The target is a DUF6664 domain-containing protein from Bacillota.

Target sequence: MDSNYMPLPERISKQFSEVDSDIVMDLWKNSPPYKALKQQMEEMKKQNPFIMQLLEGKGAVNLTGEEHEILTAFFRLYMKADNMEREHIYFRGHTDGFAYLQKIGALKNE

Starting minibinder sequence: MVRFSDDVWVKIDGGNVVIIDEARNRETRIAVDDLIRYFAERGDSDAEDIADYLAFVKVSGSDHDLRVVLHEAENYLRAHQ

The predicted pose of the binder on its target:
Amino acid sequence: MDSNYMPLPERISKQFSEVDSDIVMDLWKNSPPYKALKQQMEEMKKQNPFIMQLLEGKGAVNLTGEEHEILTAFFRLYMKADNMEREHIYFRGHTDGFAYLQKIGALKNE
Amino acid sequence: MVRFSDDVWVKIDGGNVVIIDEARNRETRIAVDDLIRYFAERGDSDAEDIADYLAFVKVSGSDHDLRVVLHEAENYLRAHQ
């Protein structure tokens, strides 16, 4: 067994921050729906400063019914963006895994 | 403020990326404009996309999504040791 071999899970852990950043940049650049969604979320935060105060604050908070509706709408956009990112990561994992196996000669190419 | 490792946090504060290393009681501040300029001056399309993204998040930032900011701030710091 090659003493320099690093198990696949350990390699993924060491490189994930770069991959995580890369998929966001790829979606931002190449997915108009994703970019529009992120822009919409930022506009909501500008119009509703309480959103960031909640995310960065401490202790108990009280929301009006209207504020709760706005926060729920914001979270829905967050989940939609998160789903697009999760799908992109899923595809990236498949293509990277295949490329890795091909590179080390674990697959037969005929 | 978003936690990115056991004792390292990141936030956007007053136009700065702030990286807080609690274990070493250390705070590093990088002007977002310096990051933008660094990537814009490289002149390749990937760097221009990063600069555009940084300009987009500069105004408000988002605690739930600072992963690009942290990653690129770390790249900047390595290049400016």
């Amino acid at each position: 067994m090659d003493s320099n071999y690093m198990p696949l899970p350990e390699r993924i852990s060491k490189q994930f921050s770069e991959v995580d950043s890369d998929i966001v940049m790829d979606l931002w650049k190449n997915s108009p729906p994703y970019k529009a969604l992120k822009q919409q979320m930022e506009e909501m935060k500008k119009q509703n400063p309480f959103i960031m105060q909640l995310l960065e604050g401490k202790g108990a908070v009280n929301l009006t019914g209207e504020e709760h509706e706005i926060l729920t709408a914001f979270f829905r956009l967050y989940m939609k963006a998160d789903n697009m990112e999760r799908e992109h990561i899923y595809f990236r994992g498949h293509t990277d895994g295949f490329a890795y196996l091909q590179k080390i000669g674990a697959l037969k190419n005929e | 403020m978003v936690r990115f490792s056991d004792d390292v946090w990141v936030k956007i504060d007053g136009g700065n990326v702030v990286i807080i290393d609690e274990a070493r009681n250390r705070e590093t501040r990088i002007a977002v404009d310096d990051l933008i300029r660094y990537f814009a001056e490289r002149g390749d399309s990937d760097a221009e996309d990063i600069a555009d993204y940084l300009a987009f998040v500069k105004v408000s930032g988002s605690d739930h999504d600072l992963r690009v900011v942290l990653h690129e701030a770390e790249n900047y710091l390595r290049a400016h040791q």

Nothing here is measured; every structure and outcome is a computed prediction.

## Design 1

Is F56L likely to reinforce the starting binder's interaction with the target?

Result: No, it is predicted to undermine it. Phe56, on the binder's second helix, rests against the target's Trp28, Lys38, Gln39 and Glu42. With leucine, no reliable binding arrangement emerges, suggesting that this patch needs a broad, flat ring. The starting binder remains the working design, on which each new design is built.

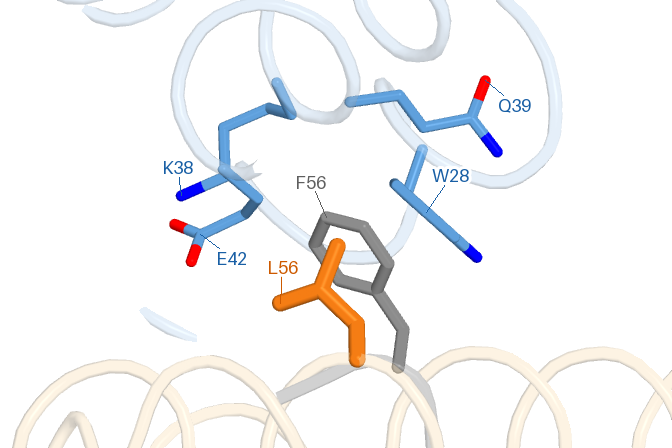
F56L near target Trp28, Lys38, Gln39 and Glu42, with the old side chain gray, the new one orange and target residues blue. Each close-up shows one of several predicted models, with close polar atoms joined by dashes; the text counts only contacts that most of the models share.

## Design 2

Compared with the working design, does the F56T version have improved binding?

Result: No, predicted binding declines. The binder has no dependable placement, and small, polar threonine probably covers too little of the target surface around Trp28.

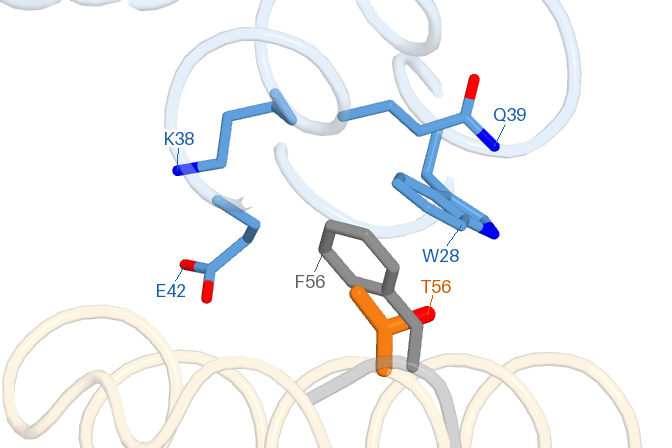
F56T, overlaid on the earlier pose, with target Trp28, Lys38, Gln39 and Glu42.

## Design 3

What happens to affinity when D65N is introduced?

Result: Predicted affinity falls. Asp65, on the binder's third helix, forms a salt bridge with the target's Lys38. Asparagine has a similar shape but no charge, which may be why the complex becomes uncertain.

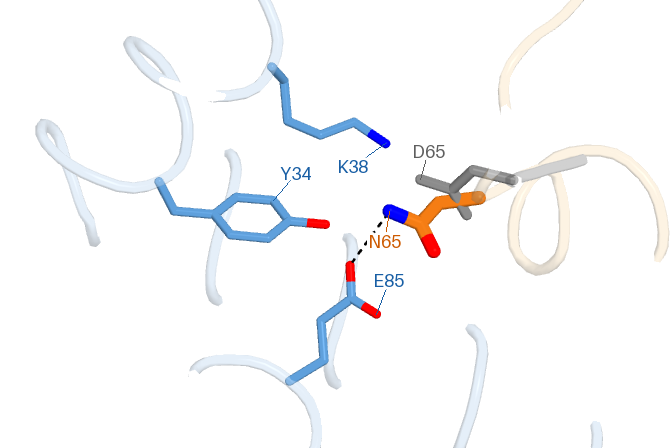
D65N with target Tyr34, Lys38 and Glu85.

## Design 4

Would the Y53F variant bind better or worse than the working design?

Result: Worse, by prediction. Tyr53, on the binder's second helix, lies against the target's hydrophobic Val24, Met25 and Trp28. Removing only its hydroxyl leaves no convincing pose, an effect these packing contacts do not explain.

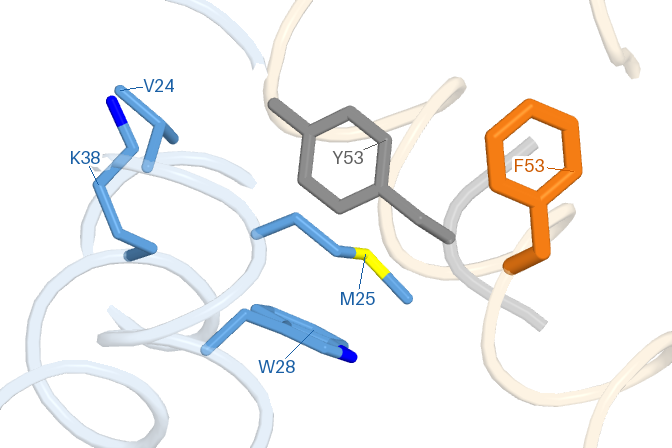
Y53F with target Val24, Met25, Trp28 and Lys38.

## Design 5

Tighter or looser binding after V68R?

Result: Looser, as modelled. Val68, on the binder's third helix, nestles against the target's Ser21, Val24 and Met25. The arginine variant cannot be placed reliably, perhaps because a long, charged side chain crowds this partly hydrophobic spot.

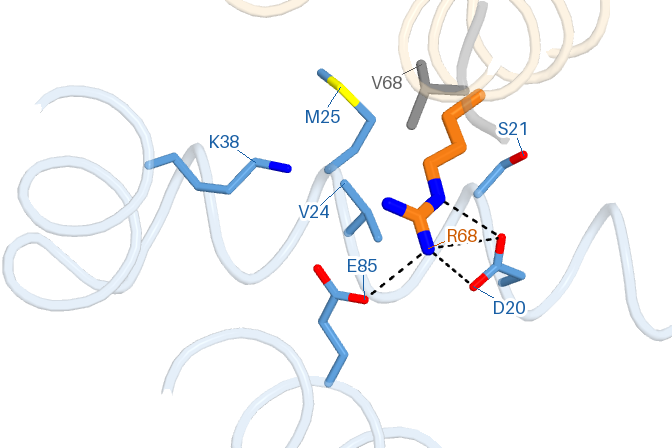
V68R with target residues including Asp20, Ser21, Val24 and Met25.

## Design 6

Does H71R improve binding to the target?

Result: No, it is predicted to be roughly neutral. His71, on the binder's third helix, touches the target's Glu18 and Ser21. Arginine keeps both contacts and adds salt bridges to Glu18 and Asp22. The cost of ordering and desolvating it may cancel that gain, and the replacement is not kept.

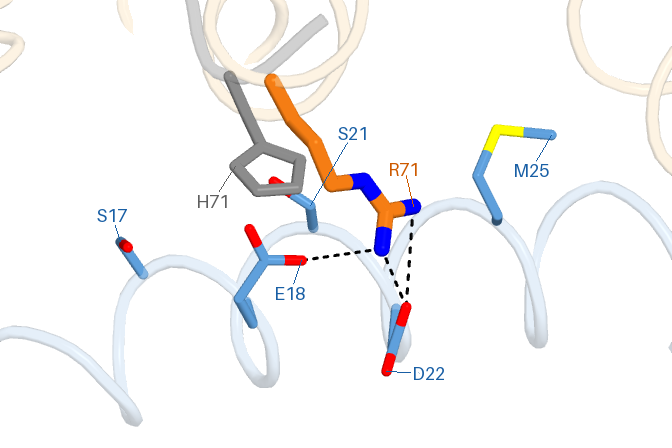
H71R with target residues including Glu18, Ser21 and Asp22.

## Design 7

Is the interaction likely to be reinforced by F56W+V68A?

Result: No, it is expected to weaken. The binder loses its well-defined placement. Tryptophan may be too bulky beside the target's Trp28, or alanine too small to cover Val24 and Met25, but the two effects cannot be separated.

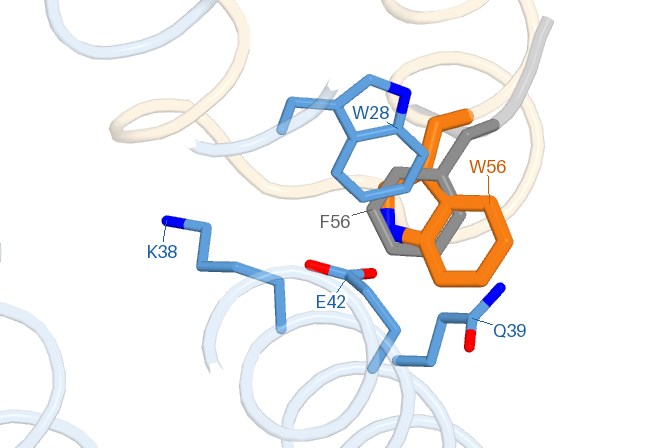
F56W, overlaid on the earlier pose, with target Trp28, Lys38, Gln39 and Glu42.

## Design 8

Does the F56L+S62L version improve on the working design's binding?

Result: No, computed binding declines. Ser62, in a binder loop, only grazes the target's Lys45 and Met52. The complex is uncertain, as with F56L alone, so a hydrophobic side chain in this loop does not appear to make up for the missing ring.

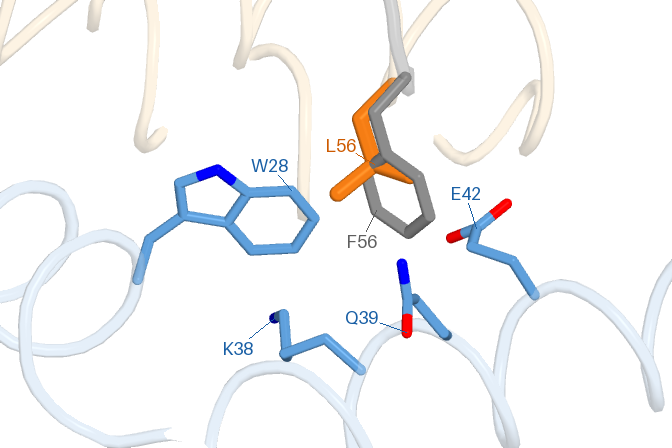
F56L, overlaid on the earlier pose, with target Trp28, Lys38, Gln39 and Glu42.

## Design 9

How does affinity respond to G61I?

Result: Modelled affinity falls. Gly61, in the same binder loop, makes only glancing contact with the target's Lys45 and Met52. Isoleucine yields no trustworthy pose, possibly because the turn needs glycine's backbone freedom.

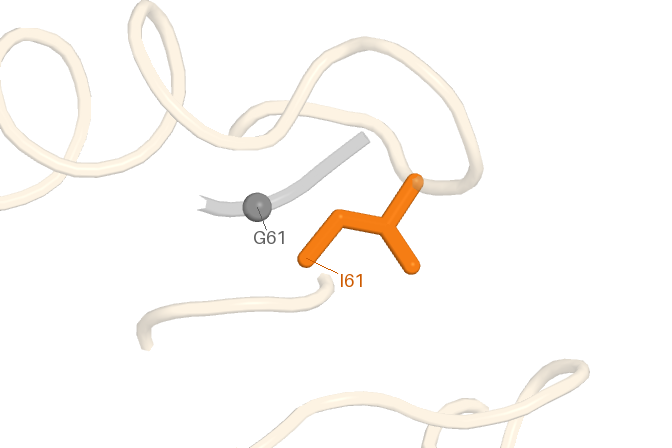
G61I, overlaid on the earlier pose, with no target residue close enough to draw.

## Design 10

Would F56Y+N75K bind better or worse than the working design?

Result: Far better, by prediction. The binder's Tyr56 keeps an aromatic ring against the target's Trp28, Lys38 and Glu42, though it no longer touches Gln39. On the binder's third helix, Asn75 has no steady partner, whereas the longer, positive Lys75 forms a salt bridge with the target's Asp22.

The binder also shifts. Its His71 gains packing and a hydrogen bond with the target's Ser17, while its Asp46 and Asp65 lose their salt bridges to the target's Lys29 and Lys38. Neither replacement is tested alone, so neither can take the credit. Both enter the working design.

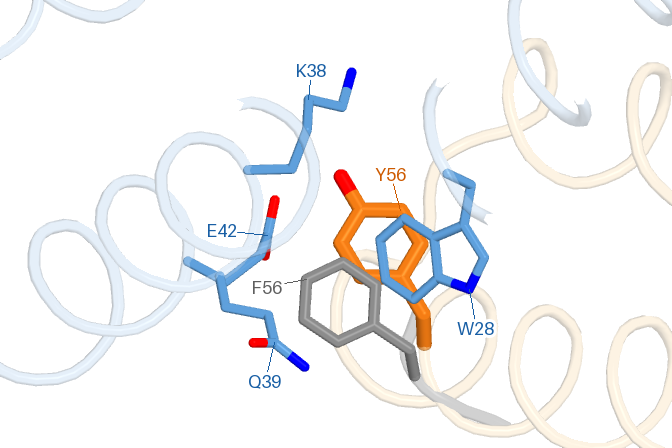
F56Y with target Trp28, Lys38, Gln39 and Glu42.

## Design 11

Tighter or looser binding after Y53W+K75H?

Result: Much looser, as computed. No reliable complex emerges. Tryptophan may overfill the space beside the target's Val24, Met25 and Trp28, while mostly neutral histidine is a poor substitute in the salt bridge to Asp22. Either or both could contribute.

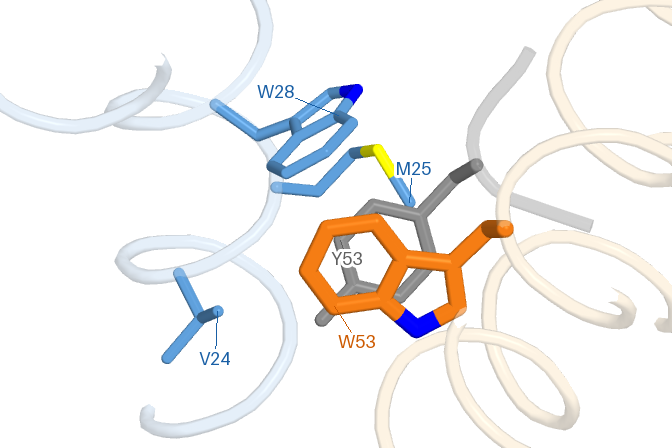
Y53W with target Val24, Met25 and Trp28.

## Design 12

Does S60Q+H71Q improve binding?

Result: No, it makes predicted binding far worse. Ser60, ending the binder's second helix, touches the target's Glu42. The binder's His71 hydrogen-bonds to the target's Ser17 and lies against Glu18 and Ser21. With two glutamines the placement becomes doubtful. A flexible amide may fit one or both sites poorly.

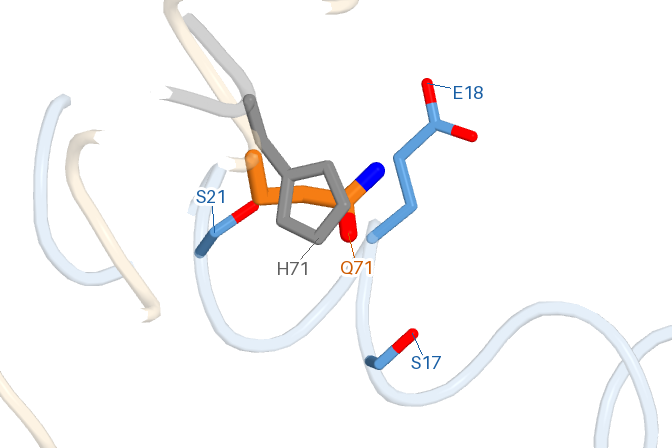
H71Q with target Ser17, Glu18 and Ser21.

## Design 13

Is Y53F likely to reinforce the interaction in the current working design?

Result: No, it is predicted to undermine it severely. The binder's Tyr53 still covers the target's Val24, Met25 and Trp28, and phenylalanine again leaves the pose unresolved. A loss in both backgrounds suggests that the hydroxyl matters, although no hydrogen-bond partner is evident.

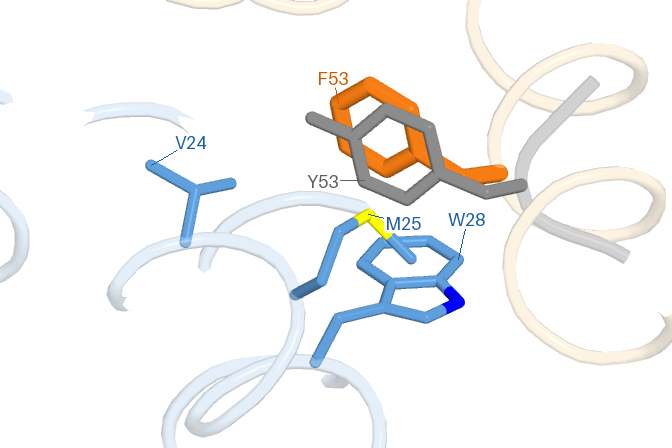
Y53F with target Val24, Met25 and Trp28.

## Design 14

Compared with the working design, does V68S+E72Q have improved binding?

Result: No, predicted binding is on a par. The binder's Ser68 keeps contact with the target's Ser21 but gives up Val24 and Met25. One helical turn along, the binder's Glu72 touches the target's Met25 and sits near the like-charged Asp22. Glutamine keeps that packing, removes the repulsion and hydrogen-bonds to Ser21 and Asp22. The binder's Asp46 also regains its bridge to the target's Lys29. Polar gains may offset lost packing, and neither replacement is kept.

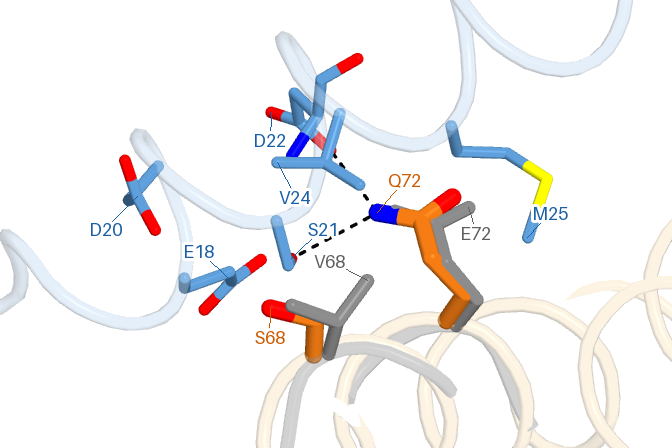
V68S+E72Q with target residues including Ser21, Asp22, Val24 and Met25.

## Design 15

What happens to affinity when D49E is introduced?

Result: Computed affinity falls. Position 49, on the binder's second helix, leans on the target's Lys29 with either acid, and the binder's Asp46 regains its bridge to that lysine. The contacts do not explain the decline.

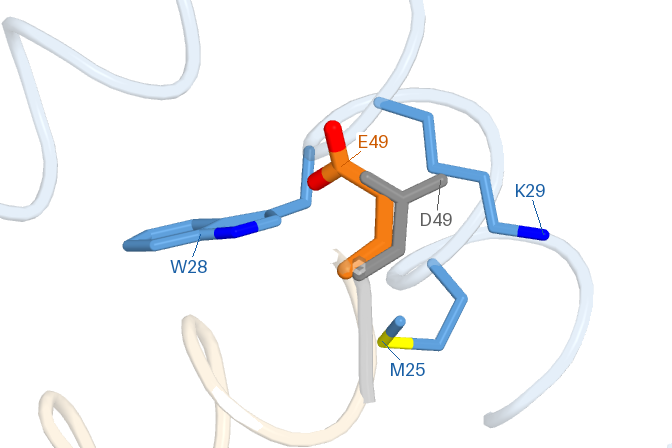
D49E with target Met25, Trp28 and Lys29.

## Design 16

Would the E72R variant bind better or worse than the working design?

Result: Better, as modelled. Arginine preserves contact with the target's Met25 and turns repulsion from Asp22 into a salt bridge, a plausible source of the gain. The binder's Asp49 also gains a salt bridge to the target's Lys29, and its Val68 a backbone hydrogen bond with the target's Ser21. E72R joins the working design.

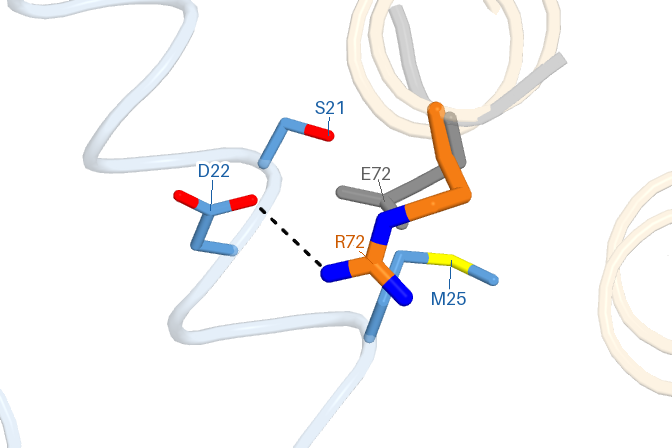
E72R with target Ser21, Asp22 and Met25.

## Design 17

Tighter or looser binding after D49L?

Result: Tighter, by prediction. Leucine gives up the salt bridge to the target's Lys29 but still lies against that side chain and now reaches Met25. The binder's Arg72 also loses its bridge to the target's Asp22. Wider hydrophobic contact seems to outweigh both losses, and D49L is carried forward.

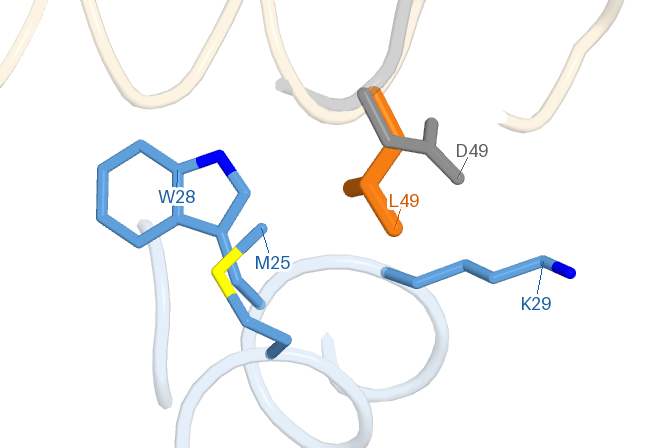
D49L with target Met25, Trp28 and Lys29.

## Design 18

Does S60R+V68Q improve binding to the target?

Result: No, it makes modelled binding far worse. The binder's Arg60 adds a salt bridge to the target's Glu42 and touches Lys46. The binder's Gln68 hydrogen-bonds to the target's Asp20 but loses valine's packing against Ser21 and Met25.

Elsewhere, the binder's Asp65 and Arg72 regain bridges to the target's Lys38 and Asp22, and its Val69 meets Met25 on the target. However, its His71 loses the hydrogen bond to the target's Ser17 and contact with Glu18, and its Arg67 parts from Ser17. The new contacts apparently cannot repay this disturbed fit, though neither replacement can be singled out.

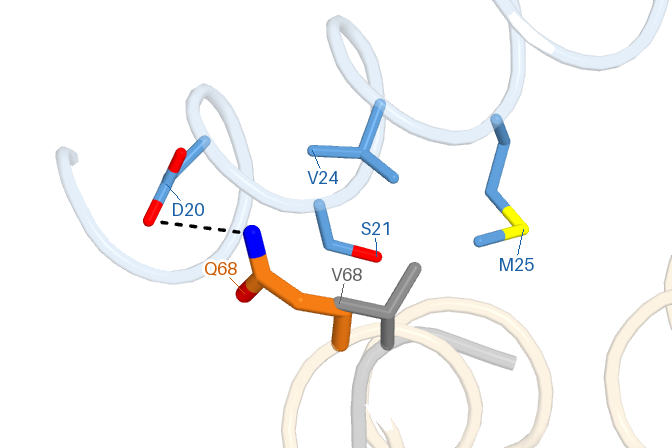
V68Q with target Asp20, Ser21, Val24 and Met25.

## Design 19

Is the interaction likely to be reinforced by R72Q+K75H?

Result: No, it is predicted to stay about the same. In the working design, Arg72 and Lys75 form salt bridges with the target's Asp26 and Asp22, respectively. Glutamine instead hydrogen-bonds to the target's Ser21 and Asp22 while keeping contact with Met25, and histidine hydrogen-bonds to Glu18. These bonds seem to compensate for the bridges, and the working design is unchanged.

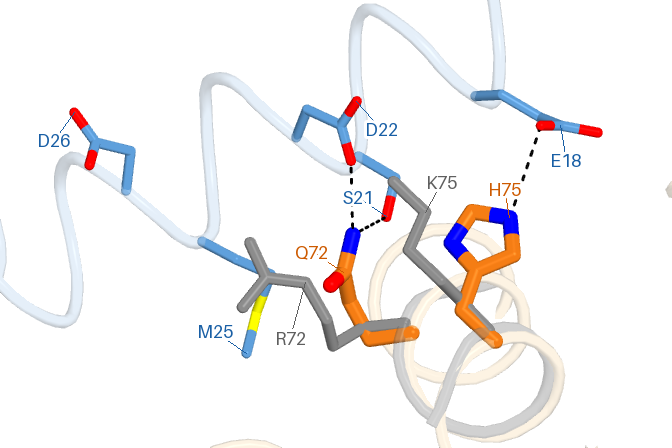
R72Q+K75H with target Glu18, Ser21, Asp22, Met25 and Asp26.

## What the predictions favor

The best overall is Design 17, which carries D49L+F56Y+E72R+N75K. It has a confidently modelled interface and is predicted to bind far better than the starting binder.

Final sequence: MVRFSDDVWVKIDGGNVVIIDEARNRETRIAVDDLIRYFAERGDSDAELIADYLAYVKVSGSDHDLRVVLHRAEKYLRAHQ

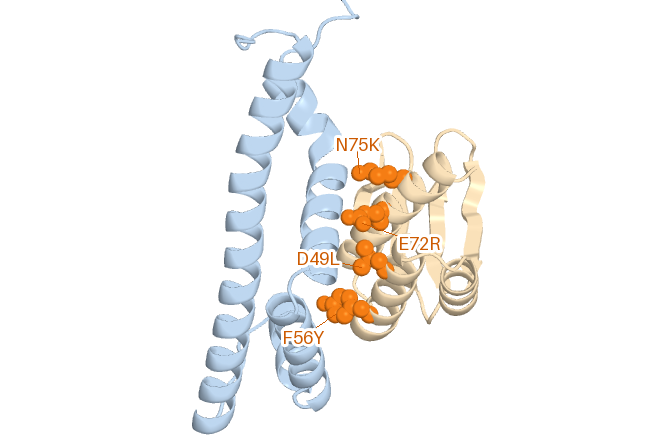
The final complex, with the target pale blue, the binder pale orange and side chains that differ from the start as orange spheres.

The predictions favor a hydrophobic core over the target's Val24, Met25 and Trp28, supplied by the binder's Leu49, Tyr53, Tyr56 and Val68. Leucine does better than either acid at 49, and tyrosine better than phenylalanine at 53. Position 56 appears to need a ring the size of phenylalanine or tyrosine. Position 68 suits a compact side chain, with serine tolerated alongside E72Q.

Beside this core, the target's Glu18, Asp22 and Asp26 favor positive or hydrogen-bonding partners at binder positions 72 and 75. The binder's His71 fits against the target's Ser17, Glu18 and Ser21, and arginine does about as well there in the starting binder.

The predictions argue against leucine or threonine at binder position 56, long side chains at 68, an acid at 72 and isoleucine in place of the loop's Gly61. They also suggest that extra salt bridges are no guarantee of a gain, especially when existing packing is disturbed.